The target is a phage-associated protein from Neisseriaceae; the stretch shown may be one domain of it.

Target sequence: MHTFDLTWGLPHNGRTCRRAVLRPLTIGGELAAIAEIDELPPLADDAAASAQTERGVRETLIYWSHQISIEGVPPDVLTADYLMDNLVSEDYKQILGEMAILVKKSTAASDGHAPDETAAQAETGA

Starting binder sequence: NDDIKAAARYLIDSGRTGELVQYLLAIDEPEETVARALASLDFTEDQKKMADKVLEKYRLLKRARQ

This is the structural model for those sequences.
Amino acid sequence: MHTFDLTWGLPHNGRTCRRAVLRPLTIGGELAAIAEIDELPPLADDAAASAQTERGVRETLIYWSHQISIEGVPPDVLTADYLMDNLVSEDYKQILGEMAILVKKSTAASDGHAPDETAAQAETGA
Amino acid sequence: NDDIKAAARYLIDSGRTGELVQYLLAIDEPEETVARALASLDFTEDQKKMADKVLEKYRLLKRARQ
């Protein structure tokens, strides 16, 4: 779990909501995201760069709609379309960086080693 | 360097190649640095094709921003 504040924030009910929580994608969220992506119109391999960019962003926002919570924005409002319309480019780039932090935390945890850098890493067997 | 490898490992394993392209664009590392990082990962043949497409799209979109 990773908590941060958006720079610009998202609008809901006349307020600007900035507090975000980013979580690892659940199996249920992954399957839902895949189903949503499968419903998108096919994109030709030789489509214009702008169309390729839009598709990449839309797929990304579909995944994030299942990984991000925003304080003050109900989950059923926080869709890929809502993000496409309201998430400013600077905040989008911010989330990309925060996702990398989340991934690194998951990698460190999967080492089977407590964050406590201690003698456990010494492999005592040596 | 390890950040690129970790992101690529996770996102390619998940099939989230579009997100990987967007991540690479945000950090804006040289194409050769990205190419070497992707090449260093132990990918299946299908994942290598995904990584090749990621690099191609990264190059295309990075140039389009100029």
């Amino acid at each position: 779990m990773h908590t941060f504040d958006l720079t610009w924030g998202l609008p809901h009910n006349g307020r600007t909501c900035r507090r975000a929580v980013l979580r690892p994608l659940t199996i249920g969220g992954e399957l839902a995201a895949i189903a949503e992506i499968d419903e998108l119109p096919p994109l030709a391999d030789d489509a214009a760069a702008s169309a390729q960019t839009e598709r990449g962003v839309r797929e990304t926002l579909i995944y994030w709609s299942h990984q991000i919570s925003i304080e003050g924005v109900p989950p059923d409002v926080l869709t890929a379309d809502y993000l496409m319309d309201n998430l400013v480019s600077e905040d989008y780039k911010q989330i990309l960086g925060e996702m990398a932090i989340l991934v690194k935390k998951s990698t460190a945890a999967s080492d089977g080693h407590a964050p406590d850098e201690t003698a456990a890493q010494a492999e005592t067997g040596a | 360097n390890d950040d690129i490898k970790a992101a690529a490992r996770y996102l390619i394993d998940s099939g989230r190649t579009g997100e990987l392209v967007q991540y690479l664009l945000a950090i804006d590392e040289p194409e050769e640095t990205v190419a070497r990082a992707l090449a260093s990962l132990d990918f299946t043949e299908d994942q290598k094709k995904m990584a090749d497409k990621v690099l191609e799209k990264y190059r295309l979109l990075k140039r389009a921003r100029q």

Every verdict on binding here is a prediction that rests on how a modelled interface scores, and the structures are computed too; nothing has been measured.

In the mutant with G to S at position 18, the interaction with the target is predicted to be strengthened relative to the reference, which at this point is the starting design. Position 18 sits in the binder's helix 2. As glycine it has no side chain and only grazes the target's G56 and T60. S18 forms a hydrogen bond with the target's E59 and rests against it. The likely reason is that a small polar side chain gives E59 a partner that glycine cannot. The gain comes despite some lost packing elsewhere: the binder's Q22 lets go of the target's Y92 and L96, and the binder's A26 lets go of L96. S18 joins the reference.

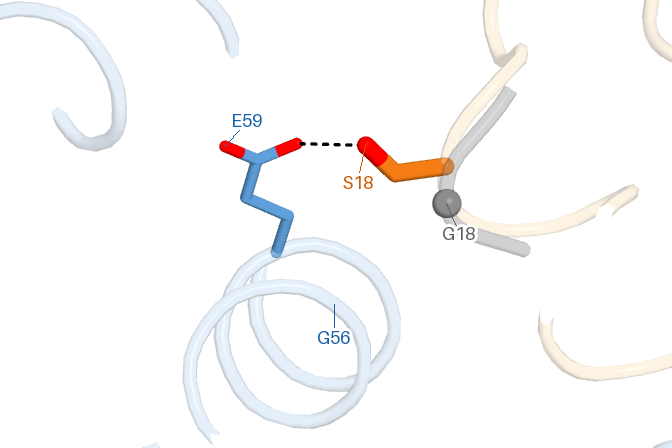
G to S at position 18, with the old side chain in gray, the new one in orange and the target's G56 and E59 in blue. Here and below, any dashes link polar atoms that lie close in one sampled model; the text follows the consensus of the predictions, so the two can differ.

Following Y to I at position 23, binding to the target is predicted to be essentially unaltered. This helix 2 residue packs against the target's L96 as tyrosine, and it still does so as isoleucine. The binder's Q22 also picks up packing on the target's Y92, with no visible benefit to the prediction. Both side chains are bulky and largely hydrophobic, which is probably all that a leucine neighbor asks for. The reference keeps Y23.

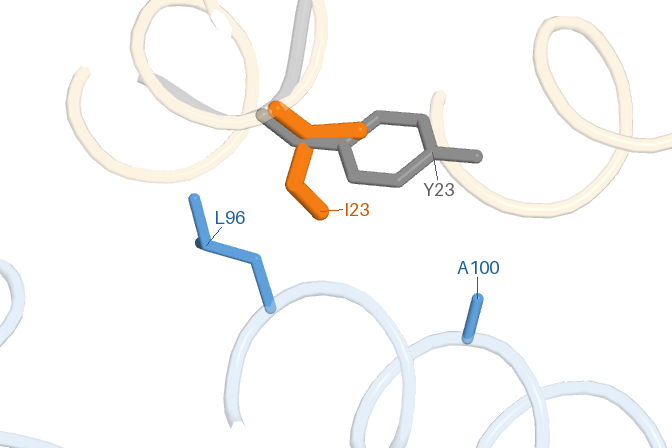
Y to I at position 23, shown with the target's L96 and A100.

Now, when it comes to E to N at position 19, predicted binding to the target gets much worse. In the reference, E19 on helix 2 packs on the target's T60 and W64 and hydrogen-bonds to W64. N19 keeps the packing on T60 and gains a hydrogen bond there, but it loses W64 altogether. Asparagine is polar yet shorter than glutamate, so it may simply fall short of the tryptophan. New packing between the binder's R16 and the target's L25 does not make up for this. The mutation is dropped.

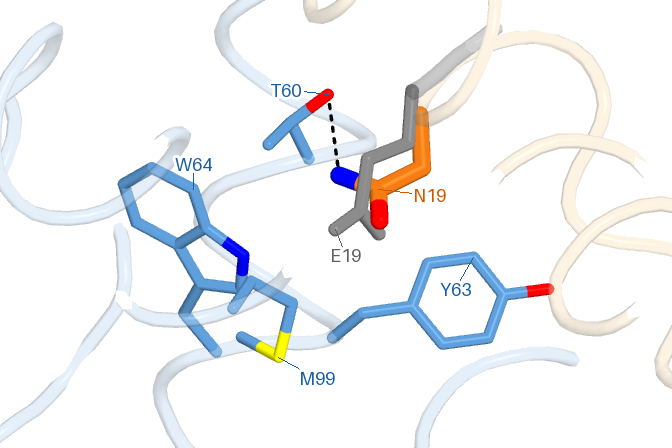
E to N at position 19, shown with the target's T60, Y63, W64 and M99.

When E to A at position 19 is introduced into the reference, binding to the target is predicted to be greatly weakened. The side chain that held T60 and W64 is cut back to a methyl group, and the model no longer settles on a trustworthy placement for the complex, so no contacts can be read for A19. Alanine has neither the length nor the polarity to replace the hydrogen bond to W64, which plausibly accounts for the drop. E19 stays.

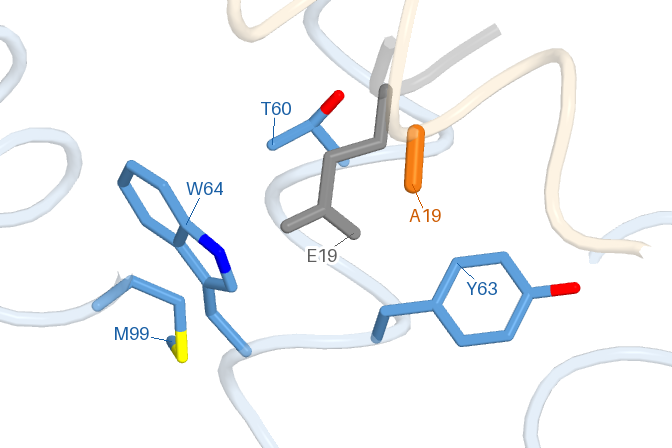
E to A at position 19, shown with the target's T60, Y63, W64 and M99.

In the mutant with Q to V at position 22, the interaction with the target is predicted to be weakened. Q22, also on helix 2, packs on the target's G56 and V57 and hydrogen-bonds to Y92. V22 preserves the packing on G56 and V57 but has no polar group with which to keep the bond to Y92. That missing bond is the likely cost: the hydrophobic part of the contact survives, and the prediction still falls. The reference retains Q22.

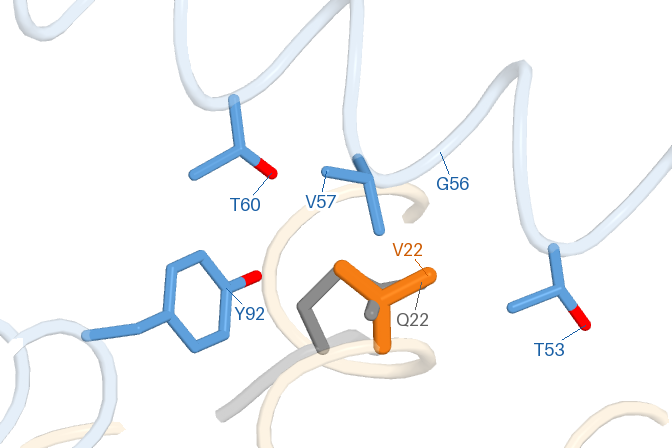
Q to V at position 22, shown with the target's T53, G56, V57, T60 and Y92.

Following E to I at position 19, predicted binding to the target is greatly reduced. Here the glutamate beside T60 and W64 gives way to a branched hydrophobic side chain, and once more the modelled complex is too uncertain for its contacts to be read. Isoleucine has more bulk than alanine but still cannot hydrogen-bond to W64. Bulk without polarity therefore seems a poor substitute at this position. The reference is unchanged.

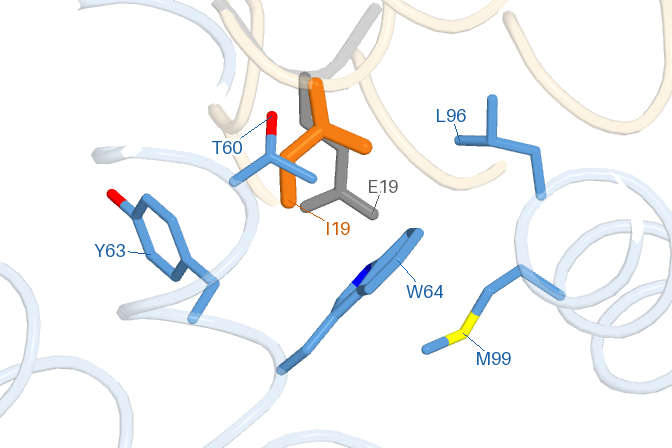
E to I at position 19, shown with the target's T60, Y63, W64, L96 and M99.

Now, when it comes to Y to H at position 10, predicted binding to the target gets much worse. Y10 lies on the binder's helix 1, where its ring packs against the target's M99 and V103. With H10 the model gives no dependable arrangement of the two chains. Histidine has a smaller, more polar ring, which is probably less at home against methionine and valine. The reference keeps Y10.

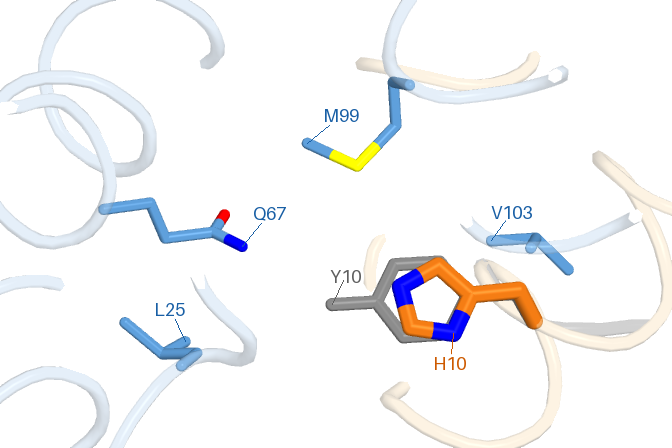
Y to H at position 10, with the mutant laid onto the earlier design's pose and the target's L25, Q67, M99 and V103 drawn.

When Q to E at position 22 is introduced into the reference, binding to the target is predicted to be greatly improved. E22 keeps what Q22 had, namely packing on the target's G56 and V57 and the hydrogen bond to Y92, and adds packing on Y92 and L96. The two side chains are nearly the same size, so the new negative charge is the main difference; it may strengthen the bond to the tyrosine. This fits the loss seen with valine, which has no such bond. E22 is carried forward alongside S18.

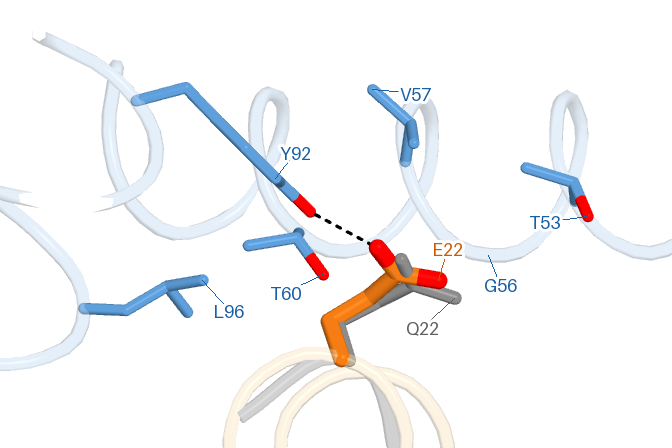
Q to E at position 22, shown with the target's T53, G56, V57, T60, Y92 and L96.

In the mutant with R to Y at position 65, the interaction with the target is predicted to be greatly weakened. R65 sits on helix 4, near the binder's C-terminal end, and hydrogen-bonds to the target's T53. For Y65 the model offers no placement firm enough to read. Tyrosine can also form hydrogen bonds, so the contacts do not say why the change costs so much. R65 remains.

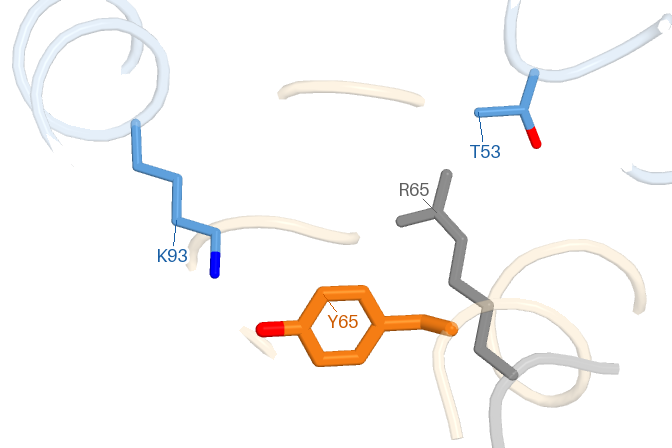
R to Y at position 65, with the mutant laid onto the earlier design's pose and the target's T53 and K93 drawn.

Following R to K at position 16, predicted binding to the target is greatly reduced. R16 lies in the loop that leads into helix 2, where it packs on the target's Y63 and hydrogen-bonds to Q67. K16 carries the same positive charge, yet the complex loses its confident placement. Charge alone therefore does not seem to be enough; arginine's larger, flat polar end probably serves Y63 and Q67 better. The mutation is not kept.

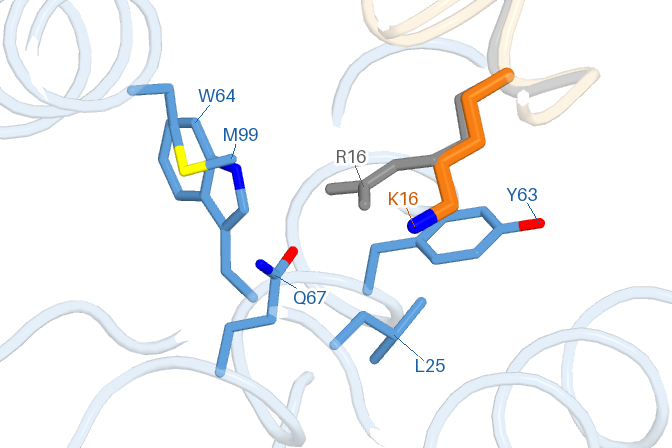
R to K at position 16, with the mutant laid onto the earlier design's pose and the target's L25, Y63, W64, Q67 and M99 drawn.

Now, when it comes to S to R at position 14, predicted binding to the target stays about where it was. S14 is near the end of helix 1 and comes only marginally close to the target's E30. R14 does no better, although its positive charge could in principle attract that glutamate. The side chain probably stays too far away for the attraction to count. The reference keeps S14.

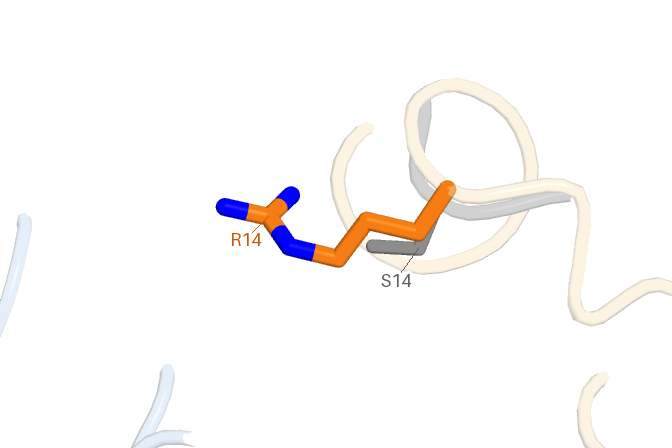
S to R at position 14, with no target residue close enough to be drawn.

When A to L at position 7 is introduced into the reference, binding to the target is predicted to be improved. A7 is on helix 1 and has no lasting contact with the target. L7 packs on the target's M99 and A100, close to where the binder's Y10 already makes its contacts. The longer hydrophobic side chain probably fills space that alanine leaves empty. L7 joins S18 and E22 in the reference.

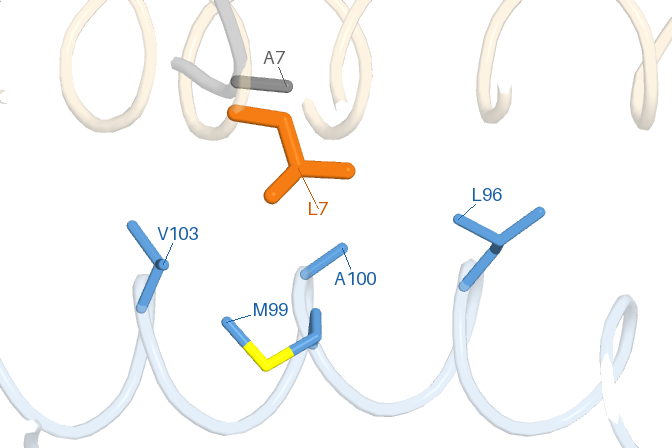
A to L at position 7, shown with the target's L96, M99, A100 and V103.

In the mutant with E to Q at position 19, the interaction with the target is predicted to be largely preserved. Q19 packs on T60 and W64 and hydrogen-bonds to W64, just as E19 does. Glutamine matches glutamate in length but has no charge, which suggests that reach and polarity matter here more than the charge. The binder's D2 also gains a salt bridge with the target's K104, without any clear predicted advantage. The reference stays with E19.

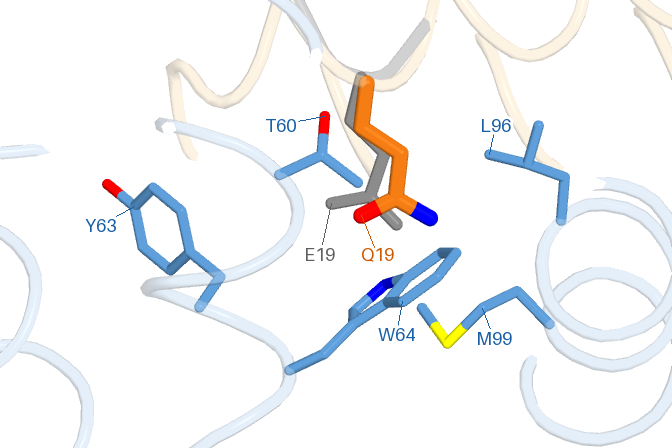
E to Q at position 19, shown with the target's T60, Y63, W64, L96 and M99.

Following R to W at position 65, binding to the target is predicted to be essentially unaltered. In the current reference, R65 no longer holds a steady contact with the target. W65 packs on the target's A49 and S50 and hydrogen-bonds to T53, yet these additions bring no predicted gain. Why tryptophan is tolerated when tyrosine was not is unclear from the contacts, and the two were tried in different references. R65 stays.

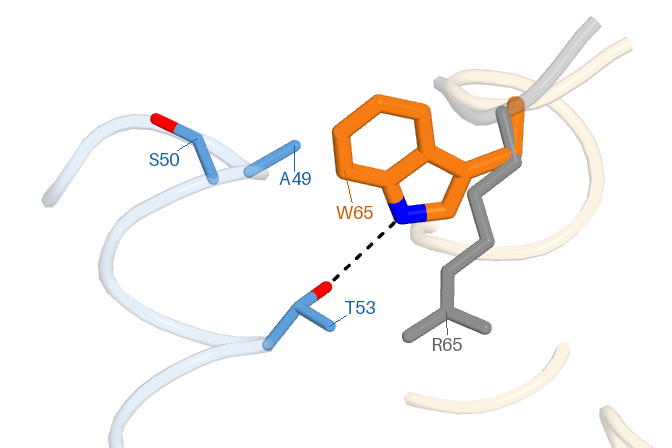
R to W at position 65, shown with the target's A49, S50 and T53.

Now, when it comes to E to Y at position 19, predicted binding to the target gets much worse. Y19 still packs on T60 and W64 and adds L96 and M99, while its side chain hydrogen-bonds to the backbone of I95 and L96. What it gives up is the hydrogen bond to W64. More contact is evidently no guarantee of a better prediction; the large ring may suit this spot less well than a slim polar chain. E19 is retained.

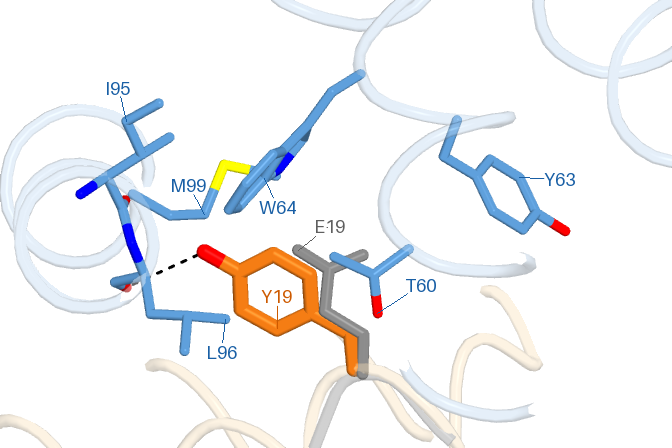
E to Y at position 19, shown with the target's T60, Y63, W64, I95, L96 and M99.

When R to K at position 36 is introduced into the reference, predicted binding to the target is left essentially unchanged. This helix 3 residue has no steady contact with the target either as arginine or as lysine. Swapping one positive charge for another away from the interface would be expected to matter little. The reference keeps R36.

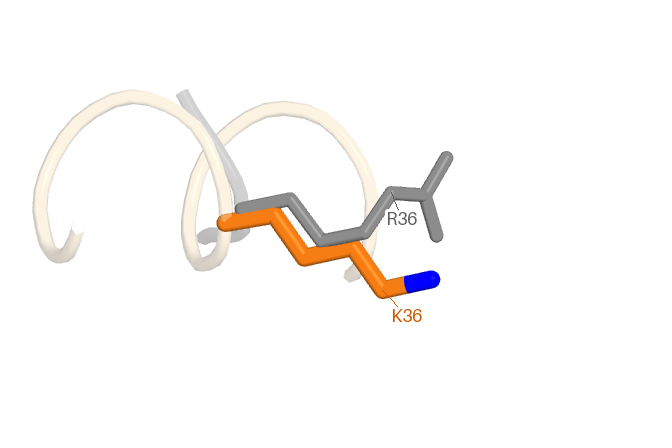
R to K at position 36, with no target residue close enough to be drawn.

The overall best is therefore the reference carrying S18, E22 and L7, which is predicted to bind far better than the starting design.

Final binder sequence: NDDIKALARYLIDSGRTSELVEYLLAIDEPEETVARALASLDFTEDQKKMADKVLEKYRLLKRARQ

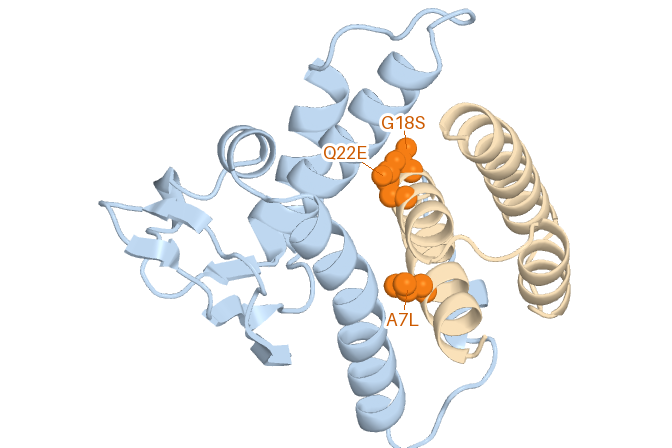
The whole final complex, with the target in pale blue, the binder in pale orange and the side chains that differ from the start as orange spheres.

For this target, the predictions favor a binder whose helices 1 and 2 carry most of the interface. At position 19, they favor a slim polar side chain long enough to hydrogen-bond to the target's W64: E and Q fare alike, while N, A, I and Y all fare far worse. At position 22, they favor a negatively charged side chain facing Y92, with Q behind E and V behind Q. S at position 18 offers E59 a small polar partner.

Along helix 1, the target's M99, A100 and V103 appear to want hydrophobic or aromatic cover, supplied by L7 and Y10; H at position 10 is best avoided. In the loop, R16 looks hard to replace beside Y63 and Q67, since even K fails in the model. Position 23 accepts Y or I against L96. Position 65 remains an open question, with W tolerated and Y not. Positions 14 and 36 offer little leverage, at least with the changes tried.